# Designing a nanobody against a HEAT repeat protein

The target is a HEAT repeat domain-containing protein from Zetaproteobacteria.

Target sequence: MKRLPGALMTDDDSQSSHAGFLLTVLADKDEDACLRENAAVYLGHMDDPMILAALICLASDADQYDRLLERCGNAIAETWDRNRDFDIRPVIDQVTEPAREAIRGWLNSK

Starting nanobody, numbered sequentially along the chain: QVQLQESGGGLVQAGGSLRLSCAASGNTFSSMAMGWYRQAPGKEREFVAAISSRGNTAYADSVKGRFTISRDNAKNTVYLQMNSLKPEDTAVYYCASNFEYYWGQGTQVTVSS

Predicted starting complex, target first:
């Protein structure tokens, strides 16, 4: 068995299309729950304002189940921690409680 | 642990077609997302196509309308049908699963003018 090193897409339209796929998986309520949760995790590794906006939107959706909301919260916090280019406190106020608790957990681990 | 094995690469003239296959080990294939990526000499690896466990697909703009990703859960296999091939499609094509967590070894596709 052989794995290549993590092959992140670093440029161009292919990264945008890949992000679009992940967002489609994340948004599909009928999709496999583990896959949706993993999509949220992967999206948290990407630096794109449109991805961040989508994560916040989903994290604010009370119709989503708690574990997915937690993953979205973690992804938001991870994105914030890399860039530190926005105020996370209004986001904490906006999102659902499971996402809020995930963000707070990330911040307290610092 | 998942192992991925690509096949179907080769040399083809521009305008031609190829079908790549990627066989996955294990019995969790039906819950996996699968994707195809490619790397041309001197370039970074790029996303080509992906398919979710429910069959939702996405394609890089450069291949839309020419390539089709599909899956056969009974055979634990994902396919990439490549039509109207161009020299710029020349690359090593990699199968990957679960958002790039597992990778195959790659299969060479060469499109001659």
């Amino acid at each position: 068995m052989k794995r290549l090193p993590g092959a992140l897409m670093t440029d161009d339209d292919s990264q945008s299309s890949h992000a679009g796929f992940l967002l489609t998986v994340l948004a599909d309520k009928d999709e496999d729950a583990c896959l949706r949760e993993n999509a949220a995790v992967y999206l948290g590794h990407m630096d794109d304002p449109m991805i961040l906006a989508a994560l916040i939107c989903l994290a604010s959706d009370a119709d989503q189940y708690d574990r997915l909301l937690e993953r979205c919260g973690n992804a938001i916090a991870e994105t914030w921690d890399r860039n530190r280019d926005f105020d996370i406190r209004p986001v904490i106020d906006q999102v659902t409680e499971p996402a809020r608790e995930a963000i707070r957990g990330w911040l307290n681990s610092k | 642990q998942v192992q991925l094995q690509e096949s179907g690469g080769g040399l083809v003239q521009a305008g031609g077609s190829l079908r790549l296959s990627c066989a996955a080990s294990g019995n969790t294939f039906s819950s996996m997302a699968m994707g195809w990526y490619r790397q041309a000499p001197g370039k970074e690896r790029e996303f080509v196509a992906a398919i979710s466990s429910r069959g939702n697909t996405a394609y890089a703009d450069s291949v839309k309308g020419r390539f089709t990703i599909s899956r056969d859960n009974a055979k634990n296999t994902v396919y990439l049908q490549m039509n109207s091939l161009k020299p710029e499609d020349t690359a090593v094509y990699y199968c990957a699963s679960n958002f790039e967590y597992y990778w195959g070894q790659g299969t060479q596709v060469t499109v001659s003018s």

All structures here are computed, and every verdict on binding comes from those models rather than from measurement.

## 1. S52→T

Problem: Is the target predicted to be bound less tightly after S52→T?

Solution: Yes, far less tightly. In the starting nanobody, S52 in CDR2 rests against target F21 and hydrogen-bonds to target E31. The mutant has no reliable binding pose. Threonine keeps the hydroxyl but adds a methyl group, which suggests there is little room to spare here.

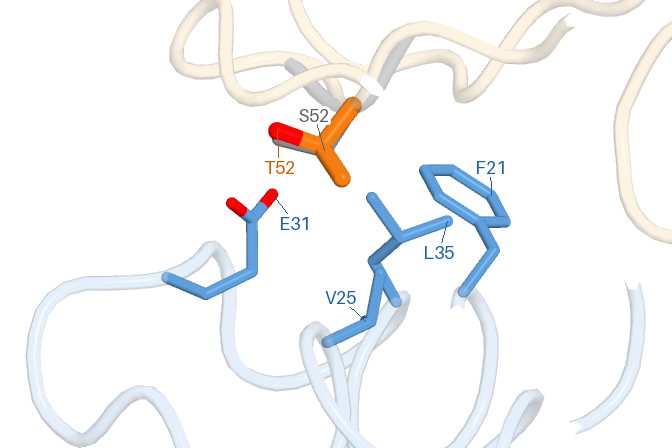
S52→T overlaid on the earlier pose near target F21 and E31, with the old side chain gray, the new one orange and target residues blue. Throughout, dashed lines are the polar contacts of just the one model drawn; the description keeps to bonds found in a majority of the models.

## 2. A33→L, Y101→P

Problem: Should we expect A33→L with Y101→P to boost binding?

Solution: No, expect a steep decline. The binder's A33, in CDR1, meets target F21 and L35, while its Y101, in CDR3, makes no lasting contact. The mutant cannot be placed with confidence. Branched leucine may fit poorly, or proline may distort CDR3.

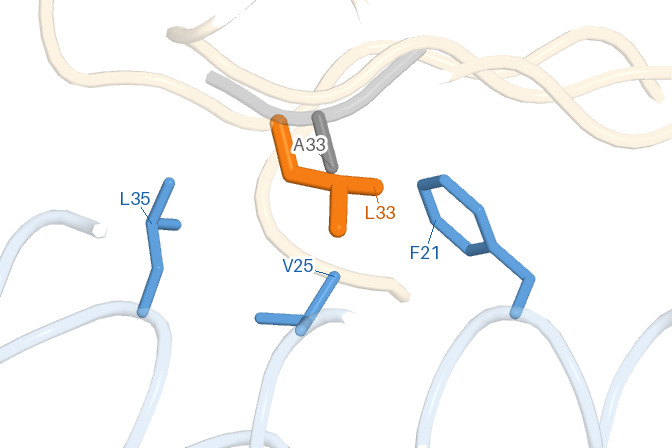
A33→L beside target F21, V25 and L35.

## 3. A33→M, R54→V

Problem: How would A33→M and R54→V change the predicted interaction?

Solution: They would strengthen it. Binder M33 touches target F21 and L35 as alanine did, and its flexible, nonpolar chain plausibly suits that greasy surface. In CDR2, V54 gives up arginine's salt bridge to target D28 but stays against target D30 and E31. Binder F99 also loses contact with target F21.

The salt bridge is evidently dispensable, though neither mutation can take sole credit. This becomes the best design so far.

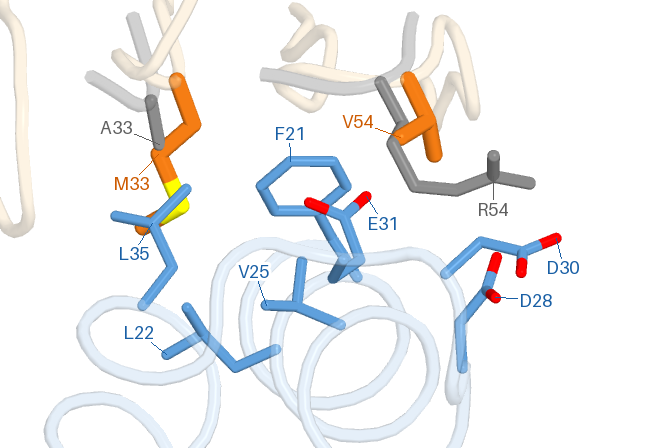
R54→V and A33→M with target F21, D28, D30, E31 and L35.

## 4. V54→K, E100→T

Problem: Will the modelled grip on the target loosen after V54→K and E100→T?

Solution: Yes, drastically, and no dependable pose remains. Binder V54 lay against target D30 and E31, and E100 in CDR3 hydrogen-bonded to target H18 and Y42. Lysine looks a natural partner for the acidic loop, so threonine's shorter reach may be the trouble, but the two effects cannot be separated.

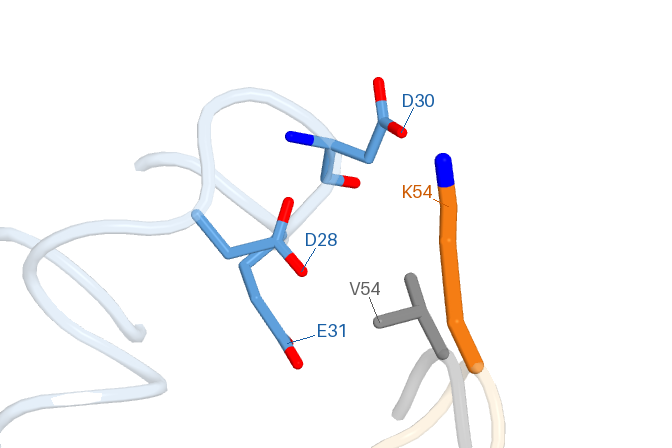
V54→K overlaid on the earlier pose near target D28, D30 and E31.

## 5. M33→W, I51→W, E100→Y

Problem: Should we expect a boost in binding from M33→W, I51→W and E100→Y?

Solution: No, a large drop is predicted. Binder M33 sat against target F21 and L35, I51 in CDR2 only grazed F21, and E100 bonded to target H18 and Y42. With large rings at all three positions, the complex becomes uncertain, perhaps through crowding.

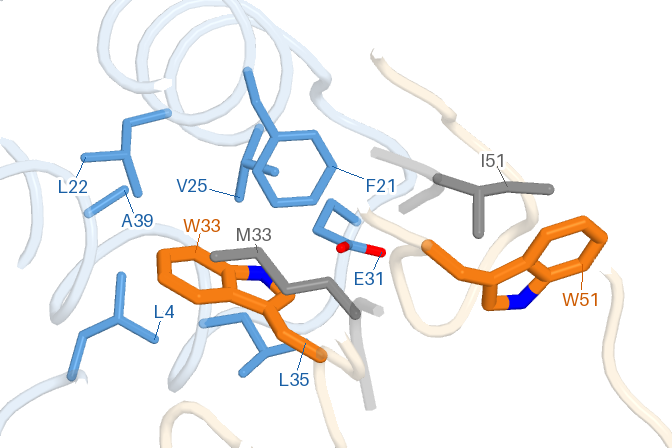
M33→W and I51→W near target F21, V25 and L35.

## 6. S31→K, S52→E, S53→G

Problem: What would S31→K, S52→E and S53→G do to the computed interaction?

Solution: They would weaken it greatly, leaving no trustworthy pose. Binder S31, in CDR1, only brushed target L35, but S52 and S53 both hydrogen-bonded to target E31. Glycine removes a hydroxyl and glutamate puts a negative charge beside an acid, so disruption around E31 is a likely cause.

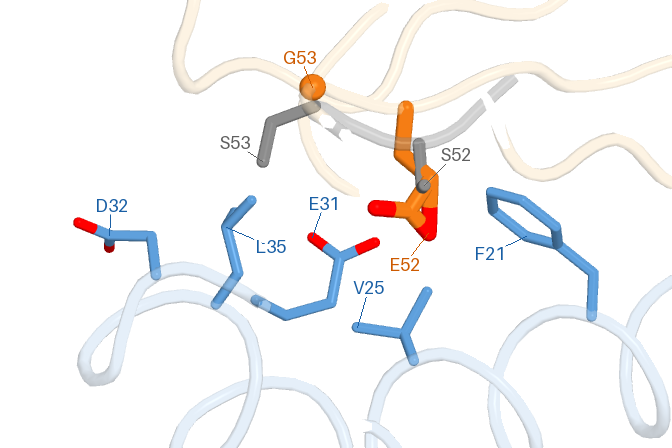
S52→E and S53→G overlaid on the earlier pose near target F21, E31 and D32.

## 7. S52→M, A58→F, Y59→F

Problem: Is binding predicted to be less tight after S52→M, A58→F and Y59→F?

Solution: Yes, much less tight, with no convincing arrangement of the chains. Binder S52 and A58 both lay against target F21, and Y59 made a backbone hydrogen bond to target S17. Methionine cannot replace serine's bond to target E31, and the added bulk at 52 and 58 may crowd F21.

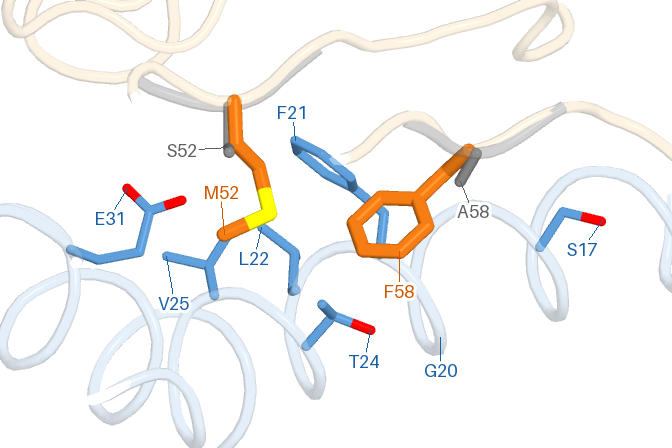
S52→M and A58→F overlaid on the earlier pose near target S17, F21 and E31.

## 8. Y59→I

Problem: Should we expect Y59→I to boost binding?

Solution: No, expect essentially no change. The backbone hydrogen bond between the binder's Y59, in CDR2, and target S17 fades to a glancing contact with isoleucine. Neither that bond nor the aromatic ring seems essential. The best design so far keeps Y59.

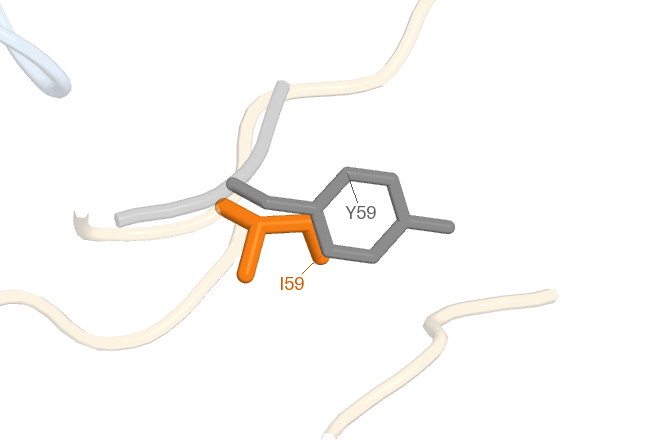
Y59→I, with no target residue close enough to draw.

## 9. S52→N, S53→A

Problem: How would S52→N with S53→A alter the modelled interaction?

Solution: It would weaken it severely, and the pose is no longer well defined. Both binder serines donated hydrogen bonds to target E31. Alanine's side chain cannot do that, and asparagine, though a donor, may be too large for the spot beside target F21.

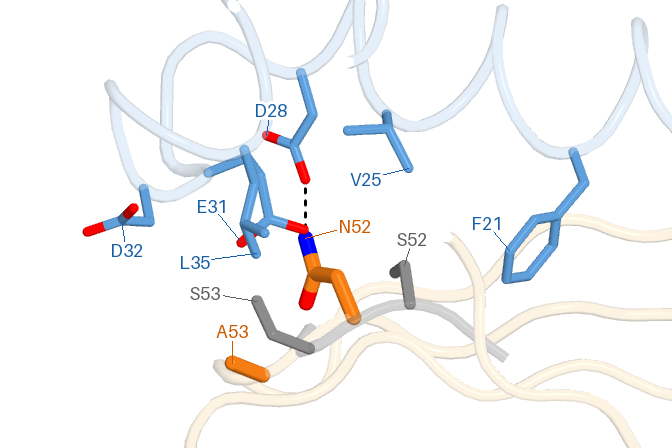
S52→N and S53→A near target F21, E31 and D32.

## 10. S52→A, T57→V

Problem: Will the target be held less tightly in the model after S52→A and T57→V?

Solution: Yes, by a wide margin, and no credible pose emerges. Binder T57, in CDR2, only skimmed target F21, whereas S52 lay against it and bonded to target E31. Alanine is small enough but lacks the hydroxyl. Valine may contribute, yet the results at 52 suggest that both serine's size and its hydrogen bond matter.

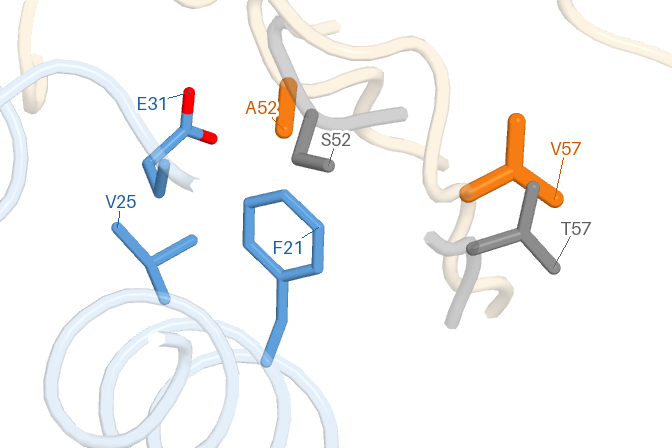
S52→A and T57→V near target F21, V25 and E31.

## 11. S31→W, N98→V

Problem: Should we expect stronger binding from S31→W and N98→V?

Solution: No, expect a decline. Binder W31 makes only faint contact with target L35, as serine did. In CDR3, V98 trades asparagine's light touch on L35 for contact with target F21. Binder M33 gains target V25 and N56 bonds to target E31, but E100 loses its hydrogen bond to target Y42. That loss may outweigh the gains.

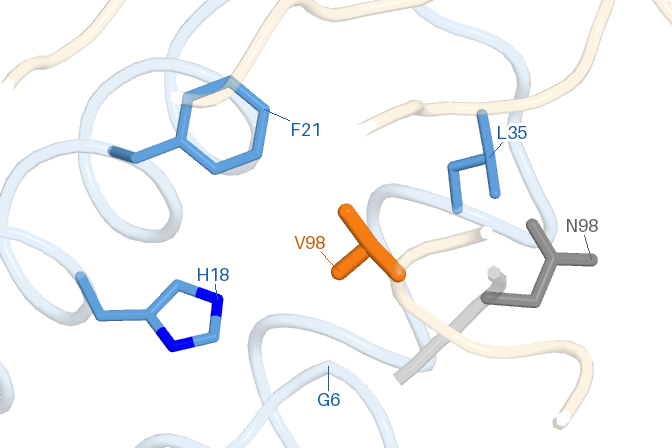
N98→V with target H18, F21 and L35.

## 12. M33→A, E100→Q

Problem: How would M33→A and E100→Q change the predicted interaction?

Solution: They likely wouldn't change it. Binder A33 still meets target F21 and L35. Q100 keeps the hydrogen bond to target Y42 and now leans on target H18 instead of bonding to it. Neither methionine's length nor glutamate's charge looks essential, though opposing effects could cancel. Neither mutation is carried forward from this mutant.

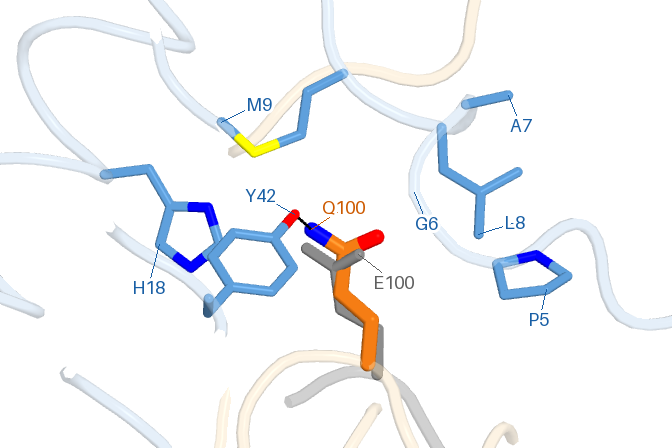
E100→Q with target H18 and Y42.

## 13. A58→G

Problem: Is the target predicted to be bound less tightly after A58→G?

Solution: No, more tightly. Removing the methyl group from this CDR2 position reduces its contact with target F21 to a graze, while binder E100 now nestles against target Y42. The extra room or backbone freedom may let the nanobody settle better. This is the new best design so far.

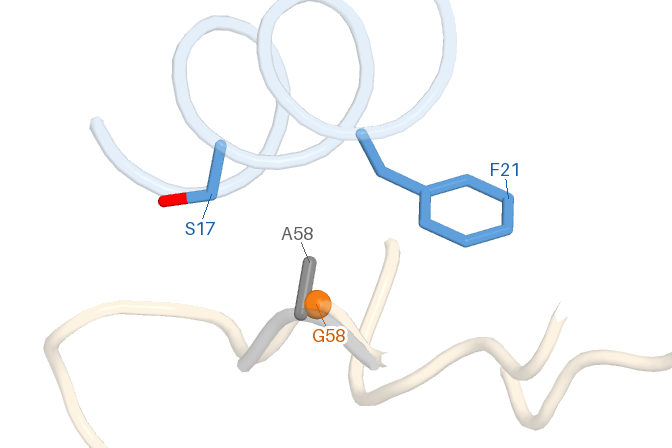
A58→G beside target S17 and F21.

## 14. S31→M, A50→Y, S53→T

Problem: Should we expect S31→M, A50→Y and S53→T to improve binding?

Solution: No, expect a sharp fall and an unresolved pose. Binder S31 was marginal, near target D32 and L35. In CDR2, A50 sat against target F21, and S53 held target E31 through backbone and side-chain hydrogen bonds. Tyrosine could collide with F21, or threonine's methyl could upset those bonds.

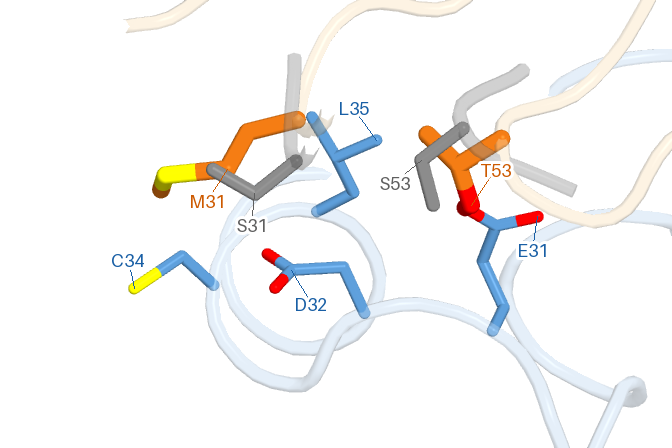
S53→T and S31→M near target E31, D32 and L35.

## 15. S53→R, V54→S, E100→Y

Problem: What would S53→R, V54→S and E100→Y do to the modelled interaction?

Solution: They would weaken it markedly, and the binder finds no clear seat. Its S53 and V54 both engaged target E31, and E100 bonded to target Y42. Arginine complements E31 in charge but may be too long for serine's place. Tyrosine at 100 again accompanies a large drop, though never on its own.

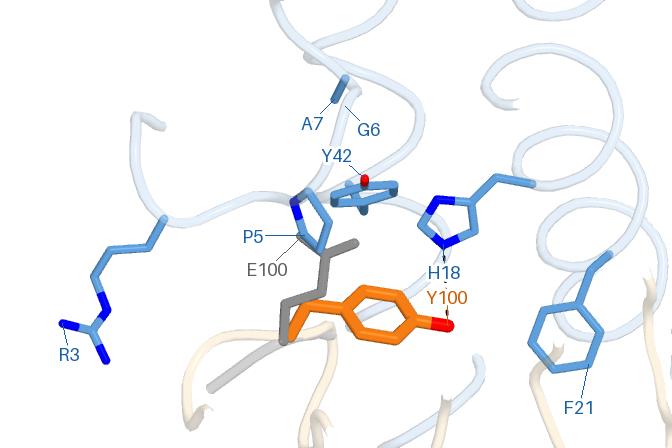
E100→Y near target H18, F21 and Y42.

## 16. M34→I, E100→Q, Y101→E

Problem: Will predicted binding be less tight after M34→I, E100→Q and Y101→E?

Solution: No, it will be tighter. Binder Q100 lies against target Y42 and hydrogen-bonds to it, just as glutamate did. Positions 34 in CDR1 and 101 in CDR3 have no consistent target contact before or after, while binder N98 gains contact with target L35.

These contacts do not reveal which mutation helps, and the effect may be indirect, through loop shape. All three enter the best design so far.

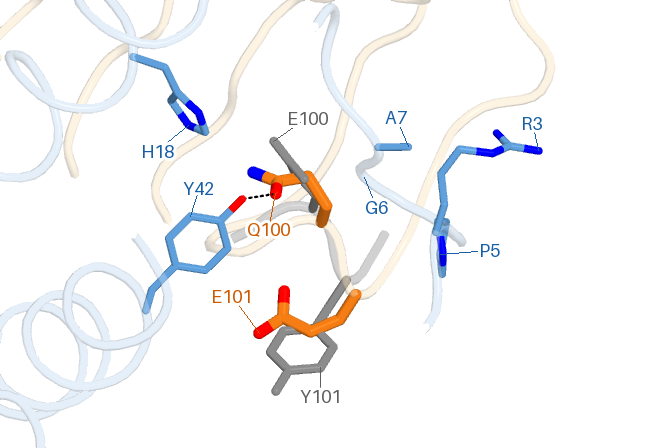
E100→Q and Y101→E near target R3, H18 and Y42.

## 17. G58→L, N98→F

Problem: Should we expect G58→L with N98→F to boost binding?

Solution: No, expect a major decline. Binder L58 presses on target S17, H18 and F21, where glycine hardly reached F21. F98 leaves asparagine's partner, target L35, for target L8, H18 and F21.

The pose shifts. Binder S31 gains target D32, N56 bonds to target E31, and D61 moves away from the like-charged target D13. However, framework residue F47 loses its backbone bond to target S14 and its contact with S17. The larger side chains seem to push the nanobody out of a better position.

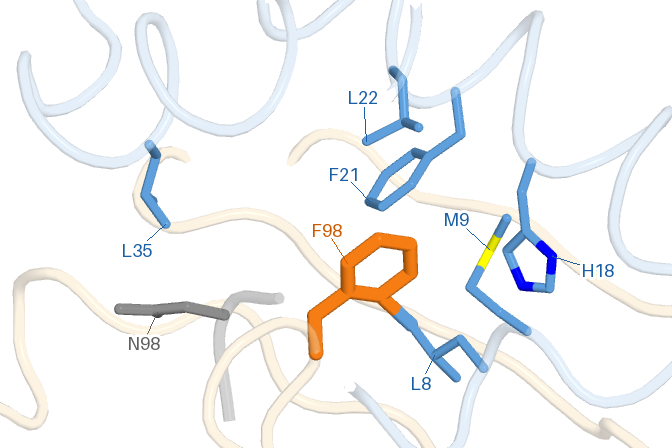
N98→F among target L8, H18, F21 and L35.

## The best design

Mutant 16 is the best overall, with a confidently modelled interface and far better predicted binding than the start. It carries A33→M, M34→I, R54→V, A58→G, E100→Q and Y101→E.

Final sequence: QVQLQESGGGLVQAGGSLRLSCAASGNTFSSMMIGWYRQAPGKEREFVAAISSVGNTGYADSVKGRFTISRDNAKNTVYLQMNSLKPEDTAVYYCASNFQEYWGQGTQVTVSS

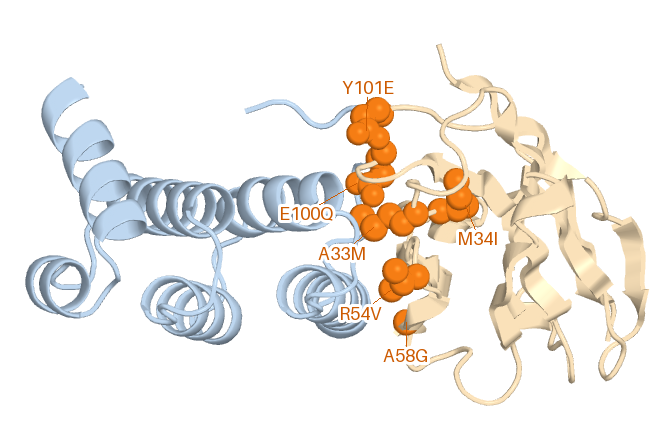
The whole final complex, with the target pale blue, the binder pale orange and side chains that differ from the start as orange spheres.

## What this target wants

The predictions favor small binder residues around target F21: alanine at 50, serine at 52 and glycine at 58. They also favor keeping S52 and S53 as hydrogen-bond donors to target E31. Every mutant that replaced either fared far worse, although only S52→T was tested alone. Valine serves at 54, with no need for a salt bridge.

The target's nonpolar surface is covered by binder M33, against F21, V25 and L35, and by F99, against L22, L35, N38, A39 and Y42. Alanine also appears tolerated at 33. Position 100 suits glutamine or glutamate, each long and polar enough to bond to target Y42, and 98 does best as asparagine among the residues tried. Framework residues Y37 and F47 hold the target helix around S14, S17 and H18, though they, like F99, were never varied.

The models argue against removing the serine hydroxyls, crowding F21, or relying on opposite charge alone near the acidic loop. Here, a close fit is predicted to count for more than added bulk.